Side chains at the interface of a minibinder and a sulfur carrier protein

A tryptophan, the only one in its chain, sits on a helix at the site considered here, among other aromatic rings, a pair of prolines and several charged side chains. The target is the molybdopterin synthase sulfur carrier subunit from Alphaproteobacteria, and the binder is a helical minibinder of 67 residues.

Target sequence: MKLLYFAWIRDDIGLDGEEISLPDGVKTVGELITLLKSRGDSYERGLRASEELKVAVNLEYANLDTPISDSDEVAFFPPVTGGKND

Starting binder sequence: SEAAARAIMESLFREFQAEVDSGKSPLSKSEKEEKYMNRFVRLAEGFPDKIVAMLIYEFMKRMQAYQ

Modelled complex:
């Protein structure tokens, strides 16, 4: 599985991306985030607002329930607002 | 159309490059990336979500690589 981290998520984690083997018990975006946050304080800080972050799976926006597999590419972005001024 | 949305992204990427190349921006790497991502989302309002998501992904990758 390929992971990409953008903007302040990248800055907090200290990596712009990494490749991992997806553990058998991790089947959704939400479970993946929980796994990543368990890796250390930098991950917990970078992924702290996971319900507000934008996540893409294979170039499509996803939610916490979106299923994932070891062949997927998952990217983490800051919150994106069309009305960012609100 | 996808071509119209991509043209917006390309124009913003050139502005991003100019800001980075100036060496005078007060913004951090991530602040510049967020600034230009949010400008793209605003200007791309009304395009299909799939096209916008694909272009945001490409745009973020290109900005990260340029810096």
């Amino acid at each position: 599985m390929k992971l990409l981290y953008f903007a302040w998520i990248r800055d907090d984690i200290g990596l712009d991306g990494e490749e991992i083997s997806l553990p058998d018990g991790v089947k959704t975006v939400g479970e993946l985030i929980t796994l990543l946050k368990s890796r250390g304080d930098s991950y917990e800080r970078g992924l702290r607002a996971s319900e507000e972050l934008k996540v893409a799976v294979n170039l499509e926006y996803a939610n916490l329930d979106t299923p994932i597999s070891d062949s997927d590419e998952v990217a983490f972005f800051p919150p994106v607002t069309g009305g960012k001024n609100d | 159309s996808e071509a119209a949305a991509r043209a917006i992204m390309e124009s913003l990427f050139r502005e991003f490059q100019a800001e980075v190349d100036s060496g005078k921006s007060p913004l951090s790497k991530s602040e510049k990336e967020e600034k230009y991502m949010n400008r793209f989302v605003r200007l791309a309002e009304g395009f299909p979500d799939k096209i916008v998501a694909m272009l945001i992904y490409e745009f973020m990758k290109r900005m990260q690589a340029y810096q």

All structures and all effects of edits are inferred from computed models, not measured. Each mutant is compared with the parent sequence, meaning the best design so far. At the start, binder helix 2 lies against target A7, W8, R10, D11, P78 and V80, while helix 3 covers a surface that includes target F6, L59, Y61 and F77.

With I56E in place, the binder is predicted to match the parent sequence. On helix 3, I56 only grazes target Y61, F77 and V80. Glutamate rests against Y61, hydrogen bonds to it and forms a salt bridge with target K54, while binder M37 loses target P78. The new polar bonds may just repay the cost of taking a charge out of water. The edit is not kept.

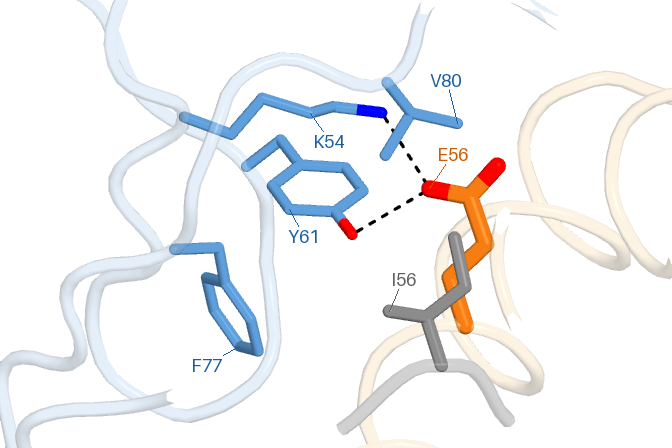
The I56E edit beside target K54, Y61, F77 and V80, with the old side chain gray, the new one orange and target residues blue. Dashes in these pictures mark polar contacts in a single prediction; the text follows the consensus of the predictions, so the two can differ.

For Y57V, predicted affinity is far higher than for the parent sequence. The helix 3 tyrosine touches target L4, L59, A75 and F77 and hydrogen bonds to E73, whereas valine keeps only L59. Elsewhere, binder N38 gains a hydrogen bond to the target T81 backbone and binder M54 meets L59, though binder M60 loses F77. Despite its contacts, the bulky ring may keep the helices from settling. Y57V is carried forward.

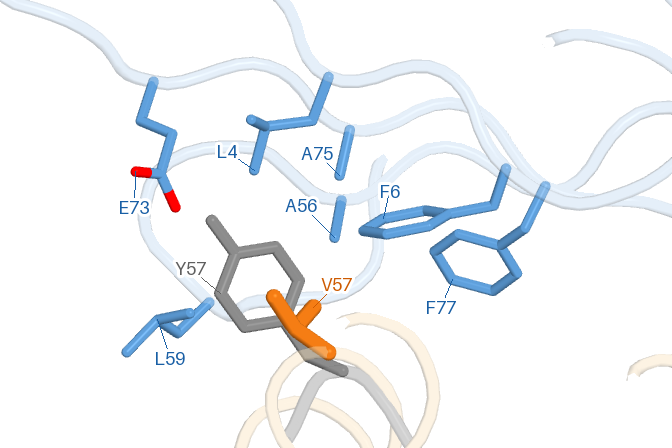
Y57V among target L4, L59, E73, A75 and F77.

In the I56L mutant, modelled recognition of the target is better. Leucine lies against target Y61 and F77, as isoleucine does in this parent. The differences are nearby: binder V52 reaches Y61, and binder V57 and M60 reach F77, while binder E34 loses target W8. Moving the side chain's branch away from the backbone probably lets helix 3 fit the rings more closely. I56L joins the parent sequence.

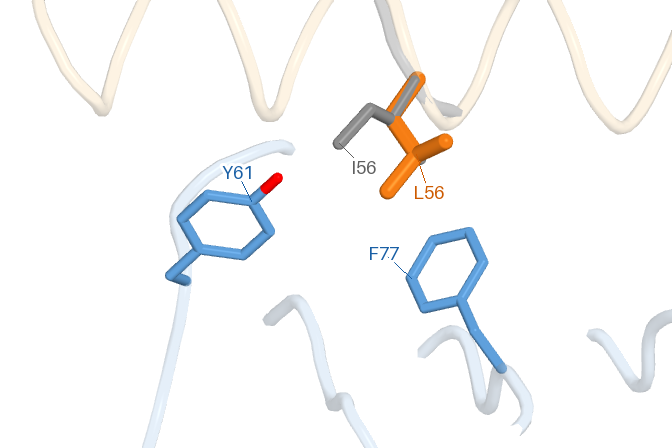
I56L next to target Y61 and F77.

The mutant S30K+N38S is computed to underperform the parent sequence. On helix 2, S30 touches target A7 and hydrogen bonds to D11. Lysine keeps A7, adds W8 and forms a salt bridge with D11, and binder E34 also gains contacts with A7 and W8. Serine at 38, however, gives up the asparagine's hydrogen bonds to target T81, and binder Q64 loses target D16. The losses may outweigh the gains, but neither edit can be blamed alone.

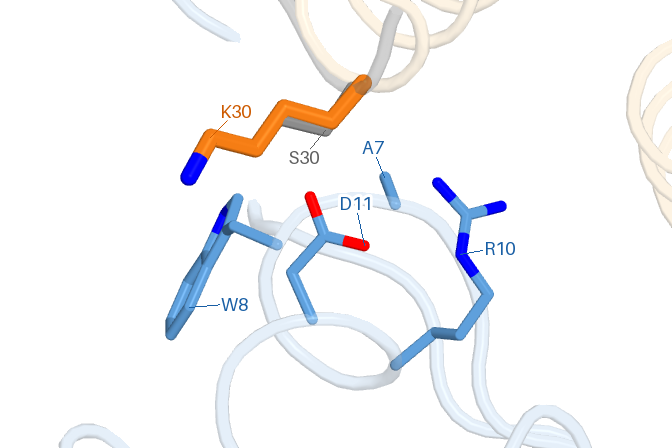
S30K with target A7, W8, R10 and D11.

One would expect E34R+K50E to bind more weakly than the parent sequence. Arginine at 34 retains the contact with target P78 and adds W8. On helix 3, K50 has a salt bridge to target E60, which glutamate exchanges for a glancing contact with L59. Putting an acid near an acid is a plausible cause, although the two edits are not separated.

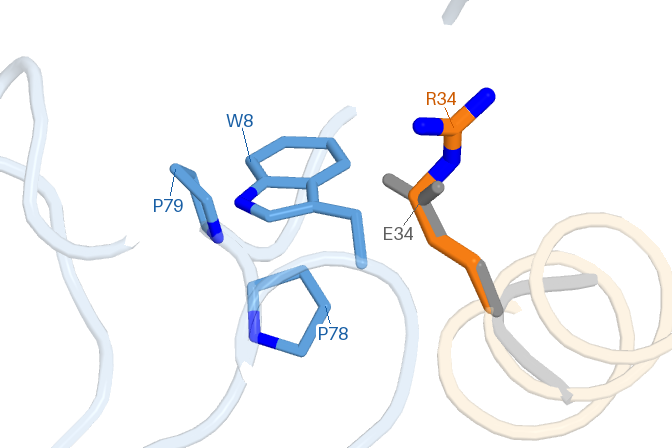
E34R alongside target W8, P78 and P79.

In M60I+Q64Y, predicted recognition is far poorer than in the parent sequence. Isoleucine at binder position 60 contacts target F6 and F77, as methionine does. Near the end of helix 3, Q64 hydrogen bonds to the backbone of target Y5 and touches F6, R10 and D16, but tyrosine retains only R10. The bond from binder N38 to the T81 backbone and the K50 salt bridge also vanish, suggesting that the pair shifts the wider interface.

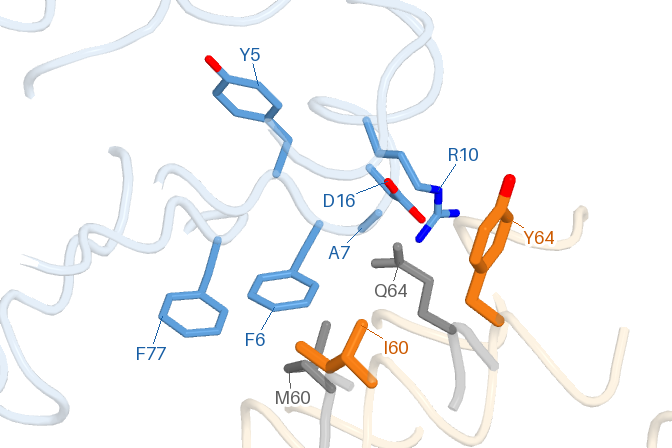
M60I+Q64Y with target Y5, F6, R10, D16 and F77.

With E33M+D49Q in place, the binder is predicted to outperform the parent sequence. Position 33, on helix 2, trades a salt bridge with target R10 for methionine packing against F6. Position 49, on helix 3, touches target Y61 before and after. Binder Q64 gains a hydrogen bond to the target A7 backbone and leaves D16. Covering F6 may help, as may removing acids that face an acidic target. Both edits are carried forward and share the credit.

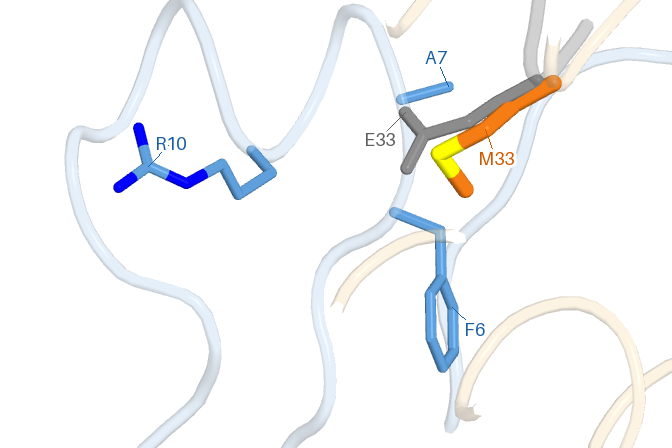
E33M near target F6, A7 and R10.

For Q64R, computed affinity is far lower than for the parent sequence. Glutamine here bonds to the backbone of target Y5 and A7 and lies against F6 and R10. The mutant cannot be placed reliably on the target, so its contacts are unknown. An amide both donates and accepts hydrogen bonds, whereas the longer arginine side chain only donates and would bring a positive charge toward R10.

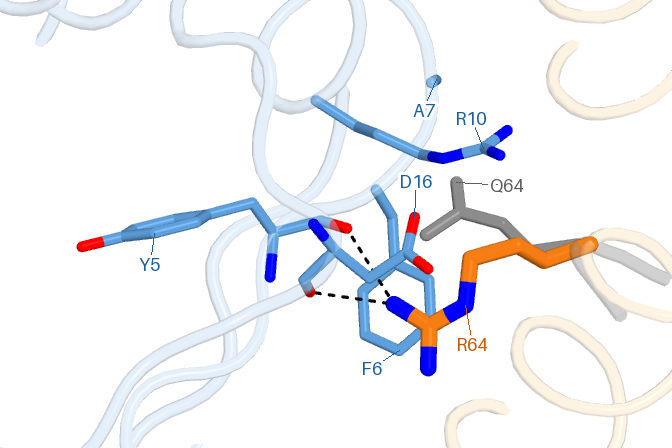
Q64R with target Y5, F6, A7, R10 and D16.

In the K61N mutant, modelled recognition is poorer. Binder K61, on helix 3, lies against target F6 and forms a salt bridge with E73. Asparagine preserves the F6 contact but is short and neutral, so the missing charge pair is the likely cost.

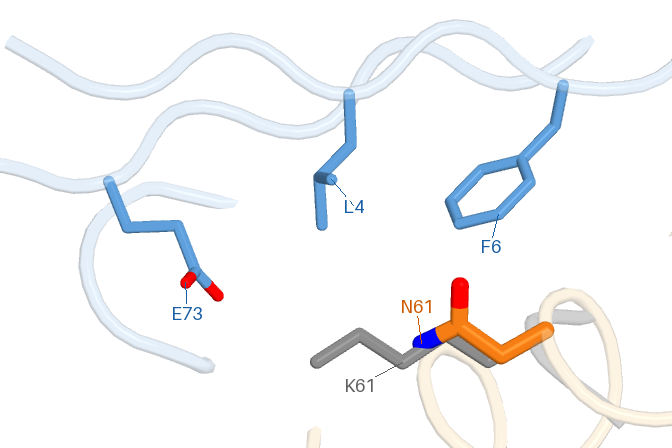
K61N beside target L4, F6 and E73.

The mutant E34L+Q64R is computed to fall far below the parent sequence. The edits replace a glutamate touching target P78 and the glutamine bonded to target Y5 and A7, and no dependable bound arrangement emerges. Since Q64R does this by itself, the result says little about leucine at 34.

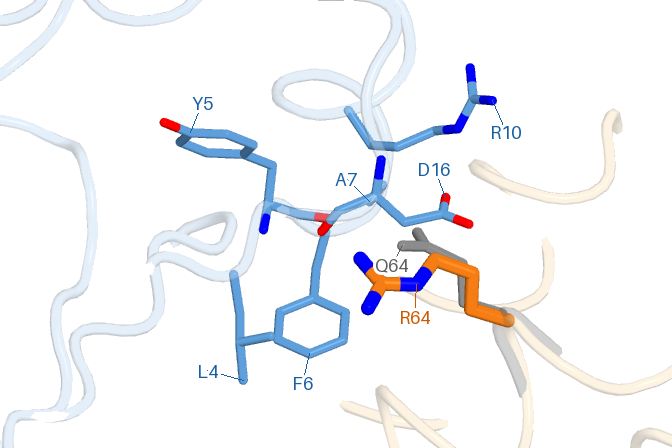
Q64R near target Y5, F6, A7 and R10, with the mutant laid onto the parent's pose.

One would expect N38E+L56K to bind far more weakly than the parent sequence. In this parent, N38 only brushes target P79, V80 and T81, while L56 sits against Y61 and F77. The mutant's placement is too uncertain to read contacts from. A charge probably suits those rings less than leucine does, but glutamate at 56 is tolerated in the starting design, and N38E may contribute too.

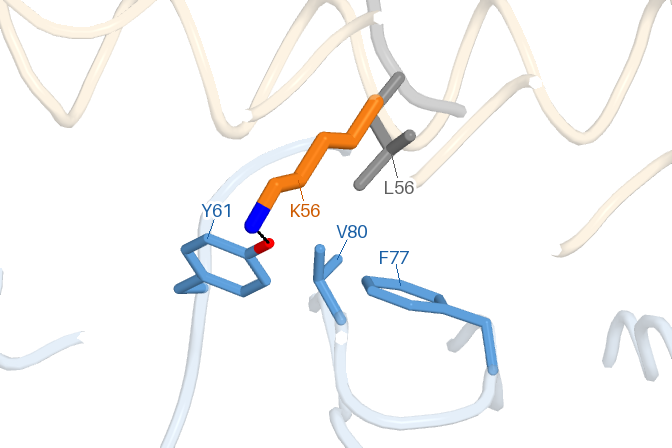
L56K with target Y61, F77 and V80.

In A53G, predicted recognition is poorer than in the parent sequence. The alanine, on helix 3, nestles against target E60 and Y61. Glycine merely skims L59, although binder M54 gains a hydrogen bond from its backbone to that of L59. Losing the methyl group probably leaves a gap, and glycine may also loosen the helix.

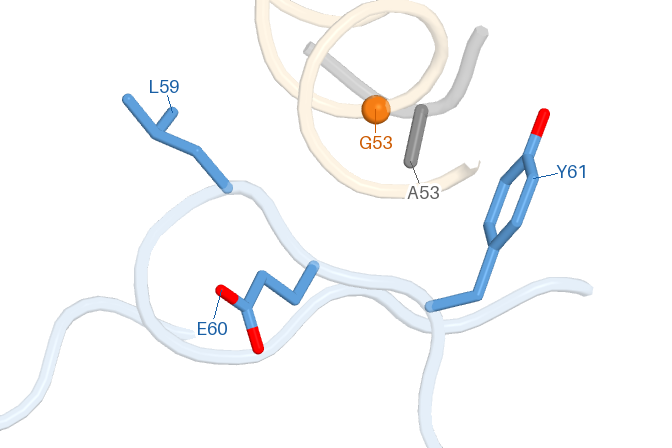
A53G next to target L59, E60 and Y61.

With K50F in place, the binder is predicted to underperform the parent sequence. Lysine supplies both packing and a salt bridge at target E60, while phenylalanine makes only faint contact with L59. Because the replacement is neutral, losing the lysine's interactions appears costly even without charge repulsion.

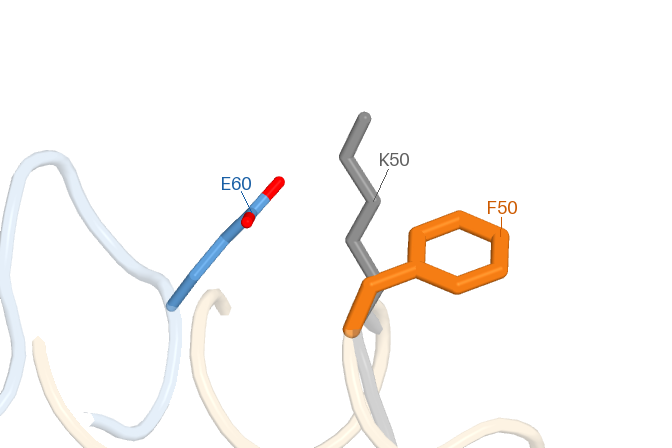
K50F and target E60.

For L56I, modelled affinity is far lower than for the parent sequence. Restoring isoleucine keeps target F77 but loses Y61, and binder M60 also comes away from F77. The two residues are isomers, which points to shape as the reason. The drop exceeds the earlier gain from I56L, perhaps because the parent now carries M33 and Q49.

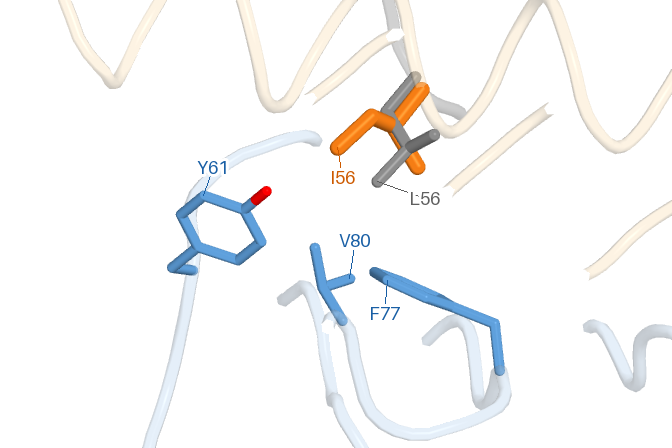
L56I beside target Y61, F77 and V80.

In the K61E mutant, computed recognition is poorer. Glutamate still touches target F6, but the salt bridge to E73 is gone. Both a neutral and an acidic replacement thus fall short, supporting the inference that this position benefits from a positive charge.

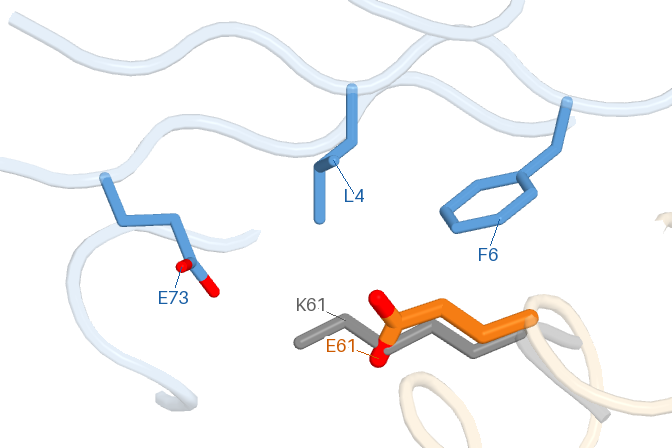
K61E with target L4, F6 and E73.

The mutant Q64S is predicted to perform far worse than the parent sequence. Serine scarcely reaches target R10 and loses the F6 contact and the backbone bonds to Y5 and A7. With small serine and large arginine both faring badly, glutamine's particular reach and amide chemistry seem to be what counts.

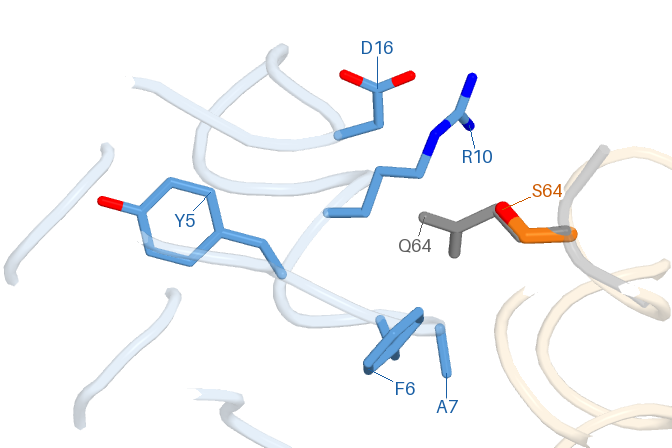
Q64S among target Y5, F6, A7, R10 and D16.

One would expect R42Y to bind about as tightly as the parent sequence. On helix 2, R42 has no lasting contact with the target, and tyrosine only grazes target G83 near the end of the chain. The position appears too peripheral for this swap to matter, and the edit is not kept.

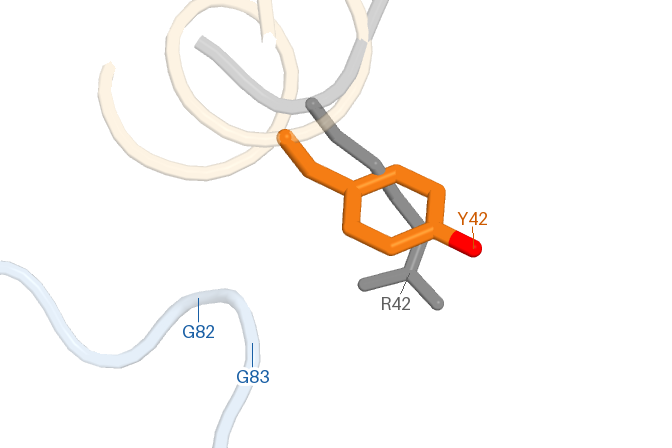
R42Y near target G82 and G83.

The best design overall carries E33M+D49Q+I56L+Y57V. It is predicted to bind far better than the starting binder, and its interface is modelled with confidence.

Final binder sequence: SEAAARAIMESLFREFQAEVDSGKSPLSKSEKMEKYMNRFVRLAEGFPQKIVAMLLVEFMKRMQAYQ

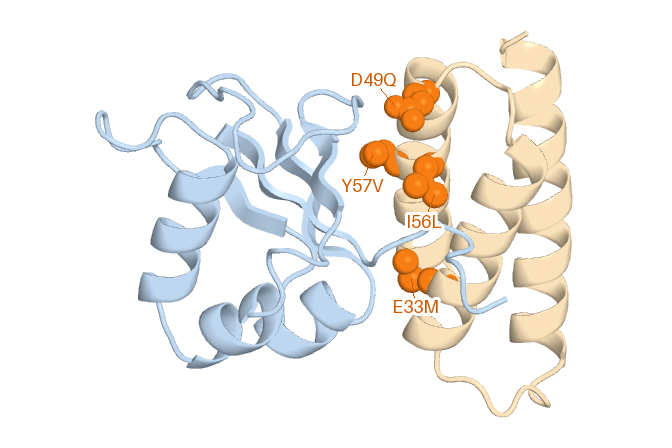
The whole final complex, with the target pale blue, the binder pale orange and the side chains that differ from the start as orange spheres.

The predictions favor a binder whose helix 3 presents a closely fitted nonpolar face. That means alanine at 53 against target E60 and Y61, leucine at 56 against Y61 and F77, and a compact valine at 57 against L59. Binder methionines at 37, 54 and 60 extend this face, and M33 adds cover for target F6, though its benefit is seen only together with Q49.

Around that face, the predictions favor glutamine at binder position 64 to bond with the target backbone at Y5 and A7, and lysines at binder positions 50 and 61 to pair with target E60 and E73. Binder S30 and N38 are best left as they are, on the limited evidence of combined edits. The choices to avoid are tyrosine at 57, isoleucine at 56, glycine at 53, the loss of either lysine's charge, and a much shorter or longer side chain at 64.